Side-chain replacements in a minibinder against ribosomal protein uL13

The starting design is a 64-residue minibinder that lays two helices against uL13, a protein of the large ribosomal subunit.

Target: MISLGRKYINAENHILGRLSSYVAKYLLEGYEVYIINSEKVIVTGKWKNLVQYWNHKINERGDWIKGPFYPKRSDKILRRVIAGMLPRNNRGSNALKRLKVYLGVPDELKNIKFEVIDDCIIYNRLNTGRIKEYYTLSAIARQVGGKL

Starting design: DDDFFLRASRNFERDLRRFMRRYRRKRARGEATEEERLLATVMRMAQGQLDPEMAEILRRLAQQ

Computed backbone of the complex, before any changes:
């Protein structure tokens, strides 16, 4: 049985969906989990499909929604994805309370050695040839929430 | 351990459907925020990341 402990994870270069699955596992095992560099987490997929979905609203003026929204929300987005992988009950809710997600590296954590989860690293997956395009979460947030 | 990722994927699929249903209702009432639109986009992208990789994991598990 895994008792109380802390996991310090650097999200940089981790594939979003896979990272979130591992973090959900750790939370349910009883770990407190701290995630830094949430804006540098990786999302795979074709840019056209992403932009097309965002611009599908026919009834709005112009093709783009203006607003300053990108890395400031990456921590909330990652947290929300992780929350969706937890059971919808008190166990899942209590597990989510053990999660802290940050943009960049907060000063109070600058001296902590953060680990990576090899199975989640985008570069370990490129050799399969299945991944054609990938982007950081901040890059997507800037494009989707920003203006052109 | 091995079936955890399957349960996480199923949880996420259910959560995404519920979120998208609520989001579409809010959007129809003009109440959806830019943050909710971005989240909807990212969650759909994360779904795509789970489907290909999770299918591979399940395929390998089925061969054992």
């Amino acid at each position: 049985m895994i008792s109380l402990g802390r996991k310090y994870i650097n999200a940089e270069n981790h594939i979003l969906g896979r990272l979130s699955s591992y973090v959900a596992k750790y939370l349910l095992e009883g770990y407190e989990v701290y995630i830094i560099n949430s804006e540098k987490v990786i999302v795979t997929g074709k840019w056209k499909n992403l932009v097309q979905y965002w611009n599908h609203k026919i009834n709005e003026r112009g093709d783009w929604i203006k607003g300053p929204f990108y890395p400031k929300r990456s921590d909330k987005i990652l947290r929300r994805v992780i929350a969706g992988m937890l059971p919808r009950n008190n166990r899942g809710s209590n597990a989510l309370k053990r999660l802290k997600v940050y943009l960049g590296v907060p000063d109070e954590l600058k001296n902590i050695k953060f680990e990576v989860i090899d199975d989640c690293i985008i570069y370990n997956r490129l050799n399969t040839g299945r991944i054609k395009e990938y982007y950081t979460l901040s890059a997507i947030a800037r494009q989707v929430g920003g203006k052109l | 351990d091995d079936d955890f990722f399957l349960r996480a994927s199923r949880n996420f699929e259910r959560d995404l459907r519920r979120f998208m249903r609520r989001y579409r209702r809010k959007r129809a009432r003009g109440e959806a925020t830019e943050e909710e639109r971005l989240l909807a986009t990212v969650m759909r992208m994360a779904q795509g990341q789970l489907d290909p990789e999770m299918a591979e994991i399940l395929r390998r598990l089925a061969q054992q």

On the first helix, binder F4 rests against target A24, K25 and L28, binder F12 meets target V81, G84 and M85, and binder D15 pairs with target R80. The second helix sets binder L38, V42 and M45 on a hydrophobic surface that includes target I77, L137, I140 and V144. All structures and outcomes here come from computation, not experiment. Each mutant is made from and compared with the working design, the best so far.

Versus the starting design, M43→Q is predicted to bind far worse. The methionine, on the second helix, only grazes target R80 and V81, and the mutant cannot be placed reliably. So faint a contact does not explain the loss.

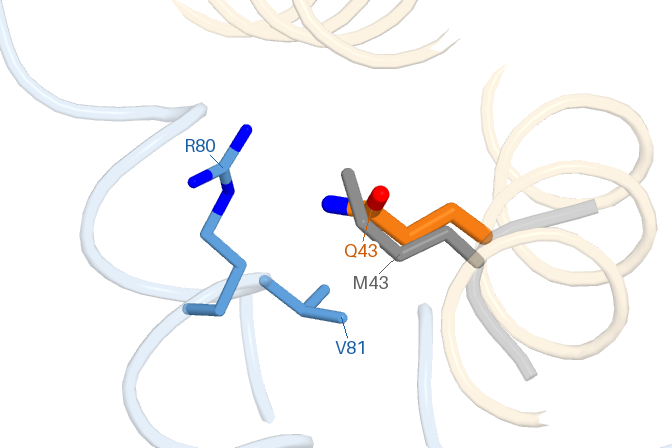
M43→Q beside target R80 and V81, with the old side chain gray, the new one orange and target residues blue. In every panel, a dashed line is a polar contact in that particular model; some don't hold up in repeat predictions, and the text doesn't count them.

With M20→I and L38→Y, the modelled association deteriorates. Binder M20 has no steady target contact, whereas L38 nestles against target F69, I77, A141 and V144. The mutant's pose is uncertain; tyrosine may be too bulky or polar for that patch, but neither replacement is tested alone.

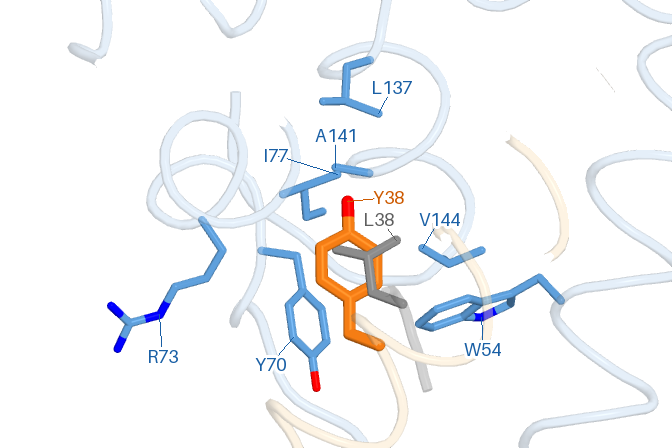
L38→Y among target W54, I77, A141 and V144.

The F19→D mutant, modelled with the target, appears a much weaker binder. Binder F19, on the first helix, only brushes target R80, and no dependable pose emerges with aspartate. The ring may support the binder's own fold, although the contacts cannot establish this.

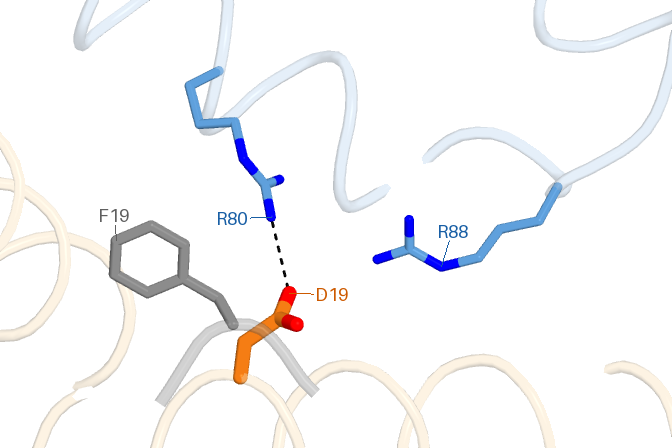
F19→D near target R80 and R88.

For F12→K with R22→Y, predicted binding goes down. The pair removes the ring lying on target V81, G84 and M85, along with an arginine close to the like charge of target R80. The new pose is unresolved, but lost packing plausibly outweighs any relief of repulsion.

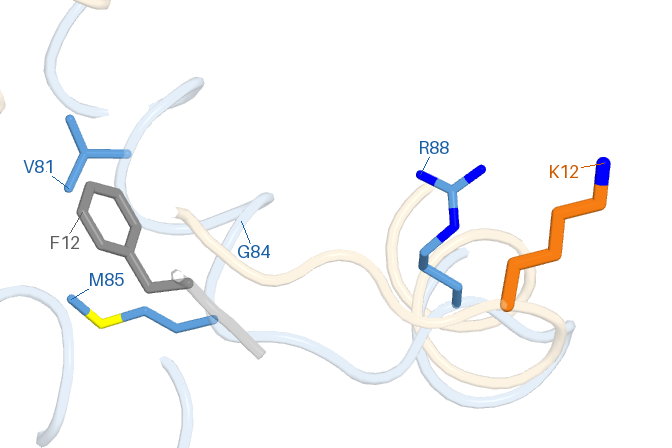
F12→K laid onto the earlier pose, with target V81, G84, M85 and R88.

F4→D seems to diminish computed affinity greatly. The phenylalanine covers target A24, K25 and L28, and without it the binder finds no convincing placement. A short, charged aspartate presumably cannot supply that nonpolar surface, even with a lysine nearby.

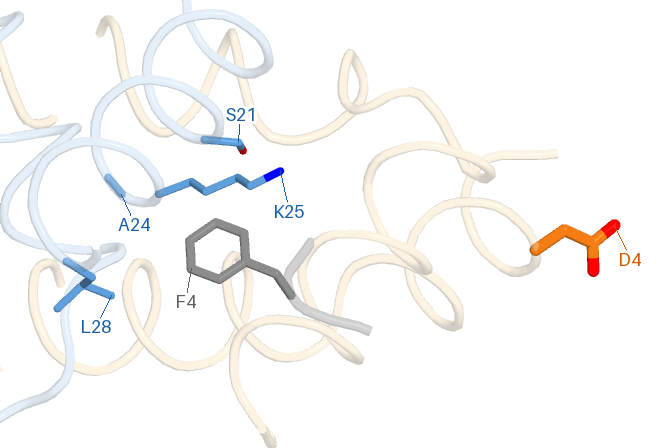
F4→D laid onto the earlier pose, with target S21, A24, K25 and L28.

Versus the working design, T41→I is predicted to bind better. Threonine, on the second helix, lies against target Y53 and W54; isoleucine meets target V144 instead, and binder Y23 gains contact with target W54. Binder R27 leaves the like-charged target K57, while binder E35 loses its salt bridge to target R73. A nonpolar side chain probably suits these hydrophobic surroundings better than a hydroxyl. This mutant becomes the working design.

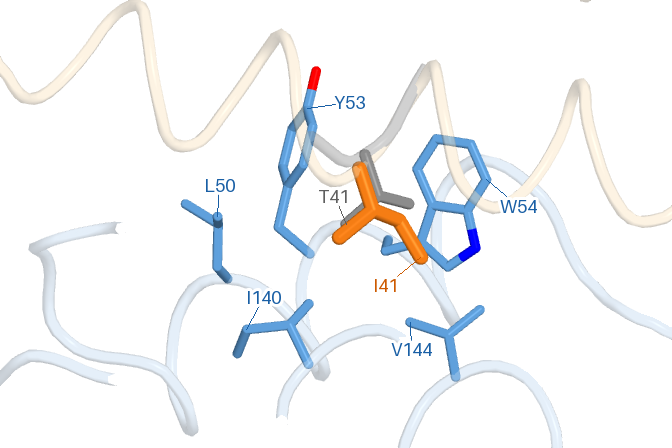
T41→I among target Y53, W54, I140 and V144.

With G48→A and Q49→R, the computed association weakens. Position 48 makes no steady target contact either way. Binder Q49 touches target I15 and hydrogen-bonds to the backbone of target G17, whereas arginine merely skims target T44, so losing that anchor is a likely cause.

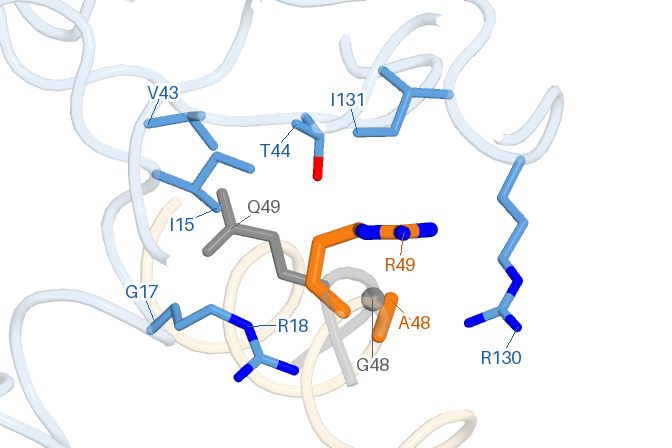
Q49→R and G48→A near target I15, G17, R18 and T44.

The mutant carrying M43→K and L61→R is, as modelled, about as strong a binder as the working design. Lysine still grazes target R80, position 61 stays off the interface, and binder E35 takes over from D15 in pairing with target R80. Methionine thus seems dispensable, though the contacts do not explain why glutamine fares so differently. Neither replacement is kept.

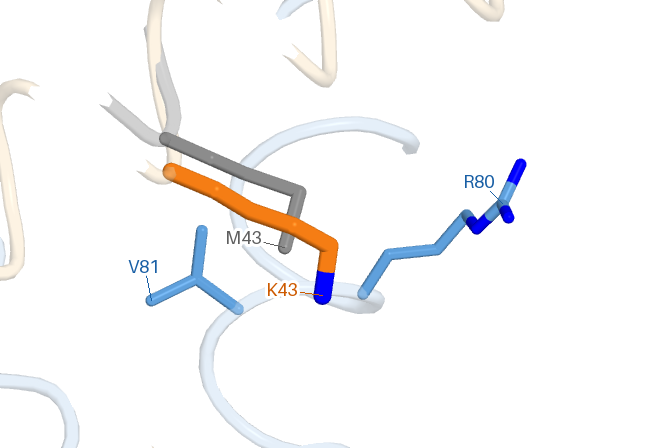
M43→K beside target R80 and V81.

For E31→Q with E35→K, expected binding falls. Loop position 31 has no lasting target contact before or after. Position 35 still lies against target R73 but now brings a positive charge to it, making repulsion a reasonable explanation.

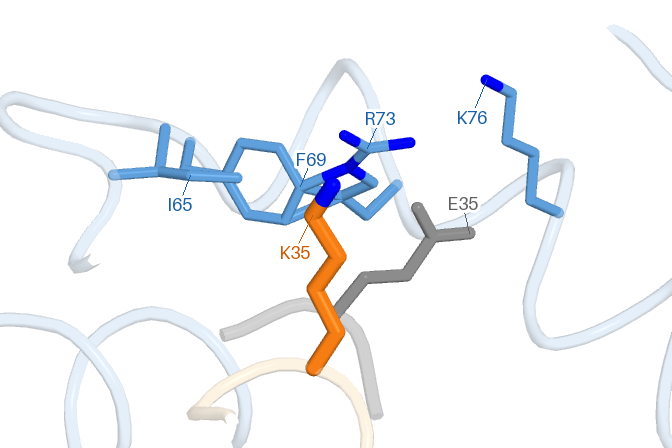
E35→K near target I65, F69, R73 and K76.

F12→S seems to reduce predicted affinity sharply. In the working design, F12 leans on target M85 and shares a backbone hydrogen bond with target G84; the mutant has no trustworthy pose. Serine could make the same backbone bond, which suggests that the ring's packing is what matters.

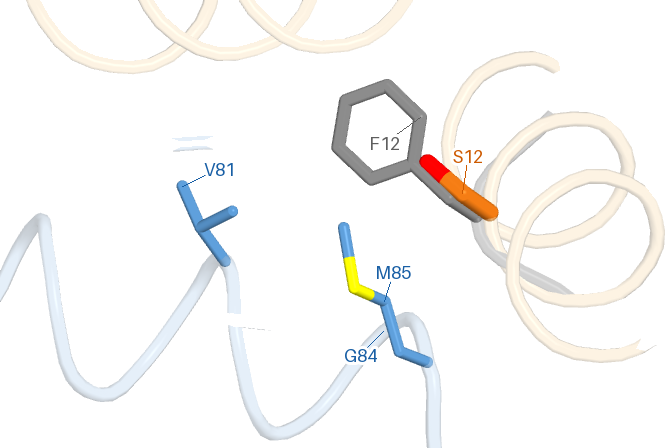
F12→S beside target V81, G84 and M85.

Versus the working design, F19→S with E31→Q is predicted to bind far worse. Binder E31 lacks a steady target partner, F19 scarcely reaches target R80, and the mutant's placement is unclear. The result echoes F19→D and is consistent with a structural role for the ring.

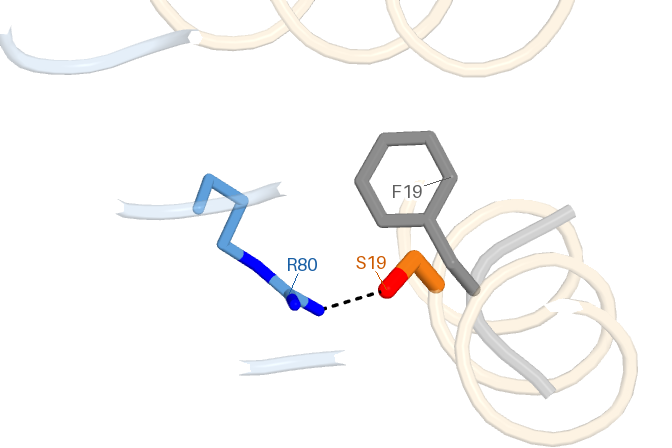
F19→S near target R80.

With F5→L and V42→F, the modelled association worsens. Packing of binder F5 on target S21 dwindles to a light touch on target R18 and S21. Phenylalanine at 42 keeps target I77 and L137 and adds target I140. Looser packing at one site or crowding at the other could be responsible.

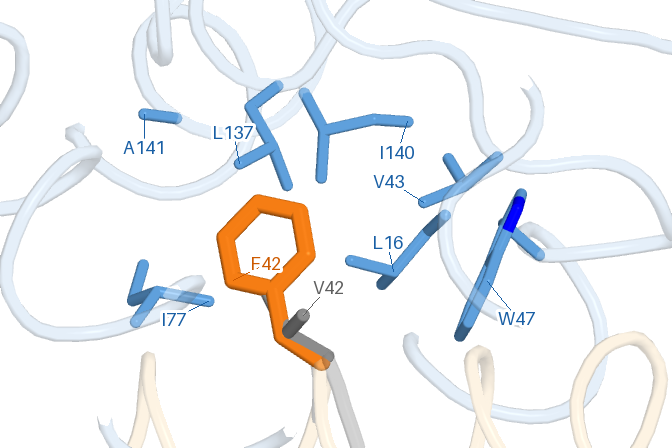
V42→F among target L16, I77, L137 and I140.

The D15→E mutant is, in the model, a far weaker binder. Aspartate forms a salt bridge with target R80; glutamate, one methylene longer, pairs with target R88 instead, and binder Y23 loses target W54. The reach of the acid apparently matters as well as its charge.

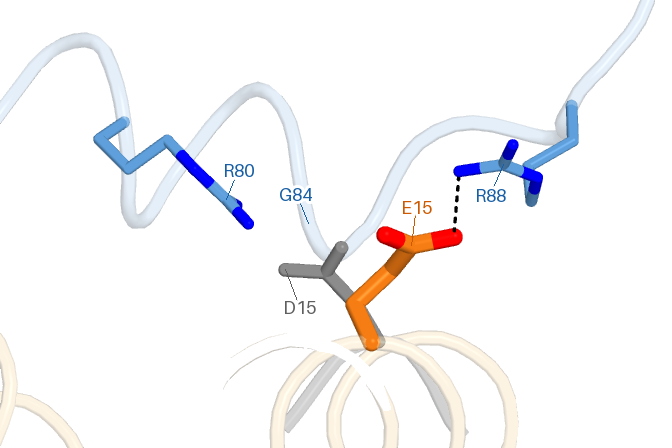
D15→E with target R80, G84 and R88.

For Y23→I, computed binding declines. The tyrosine, on the first helix, rests on target W54, while isoleucine only just reaches target I58. A new contact between binder R27 and target N59 seemingly fails to make up for the lost aromatic packing.

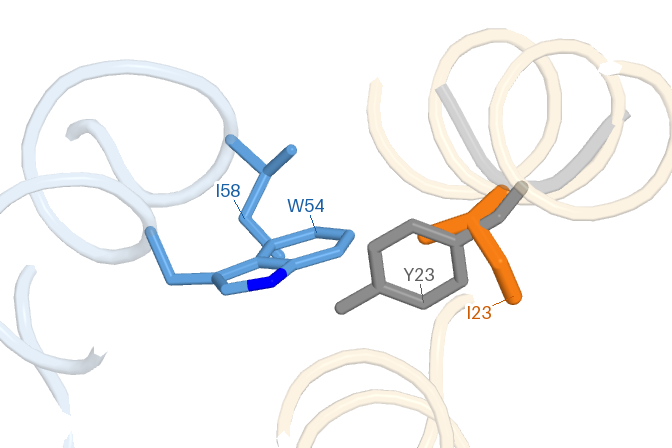
Y23→I beside target W54 and I58.

V42→L seems to cut predicted affinity severely. Valine fits against target I77 and L137, and leucine yields no reliable pose. Together with the phenylalanine mutant, this suggests a preference for valine's compact, branched shape, although size alone cannot explain why leucine fares worse.

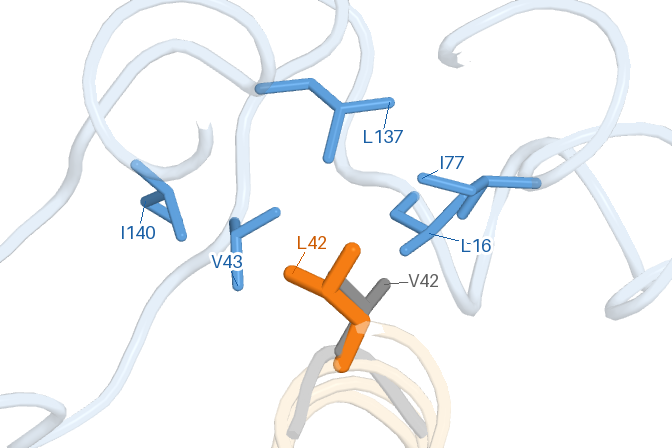
V42→L among target L16, V43, I77, L137 and I140.

Versus the working design, D15→E with Q49→E is expected to bind worse. Binder E15 again trades target R80 for R88. Binder E49 retains glutamine's contacts with target I15 and G17 and adds hydrogen bonds to target L16 and T44. The loss is milder than with D15→E alone, so these bonds may partly compensate.

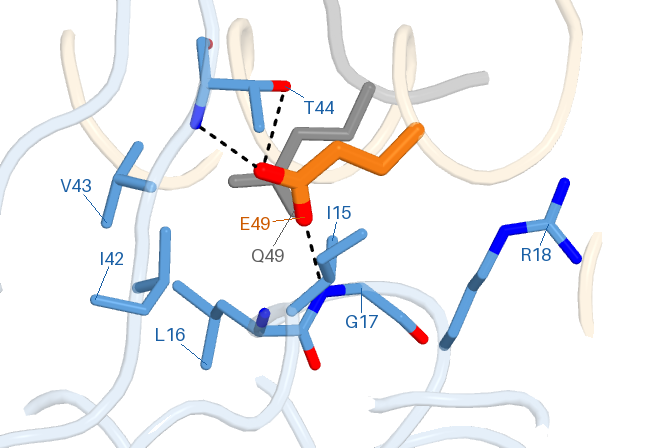
Q49→E near target I15, L16, G17 and T44.

With P52→A and L58→Y, the predicted association improves greatly. Neither position holds a steady target contact before or after. Elsewhere, binder E53 gains a salt bridge to target R18, binder F5 packs against that arginine, and binder F12 regains packing on target G84, while binder I41 loses target V144. Removing proline may let the second helix settle differently, but the two replacements cannot be separated. Both enter the working design.

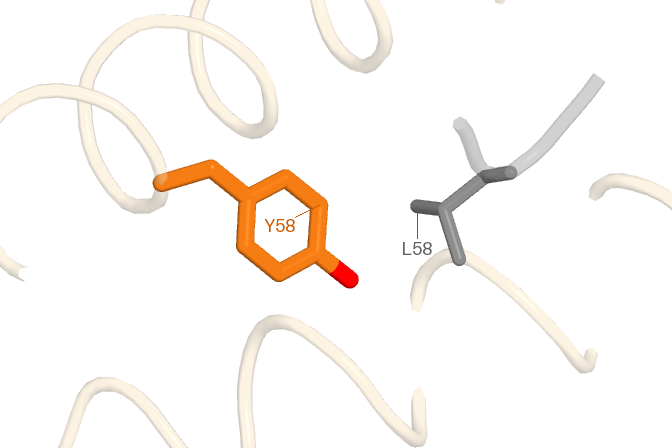
L58→Y with the old binder laid onto the new pose and no target residue near enough to draw.

The mutant carrying D1→N and F12→N, modelled in the complex, appears a weaker binder. The binder's first residue loses its salt bridge to target K25. Asparagine at 12 keeps the backbone bond to target G84 and contact with target M85, but no longer packs against target V81 or G84. Either loss may contribute.

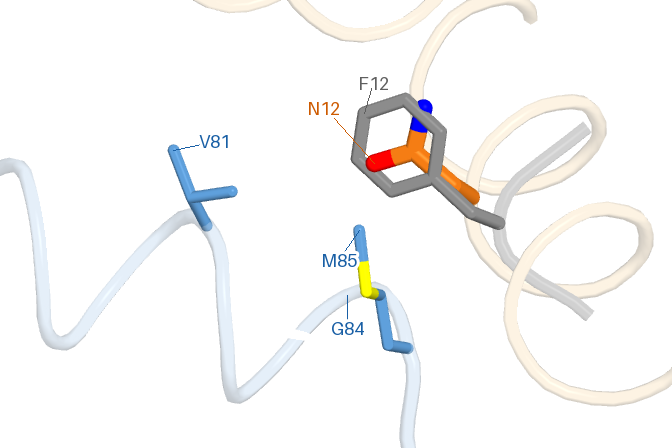
F12→N beside target V81, G84 and M85.

The best design overall carries T41→I, P52→A and L58→Y. Its interface is modelled with confidence, and it is predicted to bind far better than the starting design.

Final design: DDDFFLRASRNFERDLRRFMRRYRRKRARGEATEEERLLAIVMRMAQGQLDAEMAEIYRRLAQQ

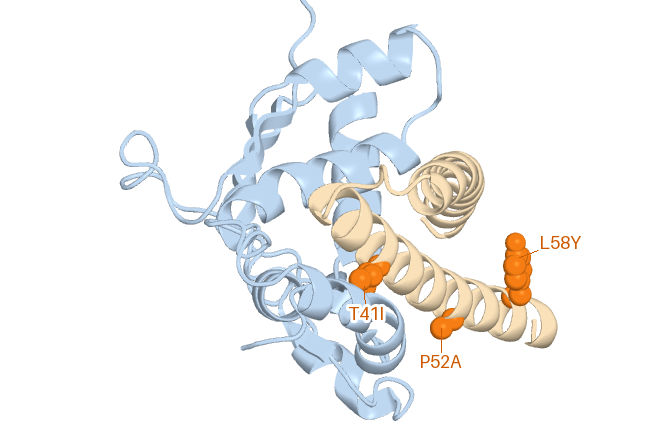
The final complex, with the target pale blue, the binder pale orange and the side chains from T41→I, P52→A and L58→Y as orange spheres.

The predictions favor hydrophobic packing along both helices, flanked by acids that meet the target's basic residues. On the first helix, they favor phenylalanine at 4 and 12, for the patches around target L28 and M85, and a short aspartate at 15 for target R80. The rings of binder F19 and Y23 are also worth keeping, though neither makes firm target contact in the final model. On the second helix, they favor isoleucine at 41 and valine at 42. Less certainly, since the evidence comes from paired replacements, they favor leucine at 38, a hydrogen-bond acceptor at 49, and alanine at 52 together with tyrosine at 58. They disfavor small polar residues at 4, 12 and 19, a longer acid at 15, larger side chains at 42 and, probably, positive charge at 35 or 49.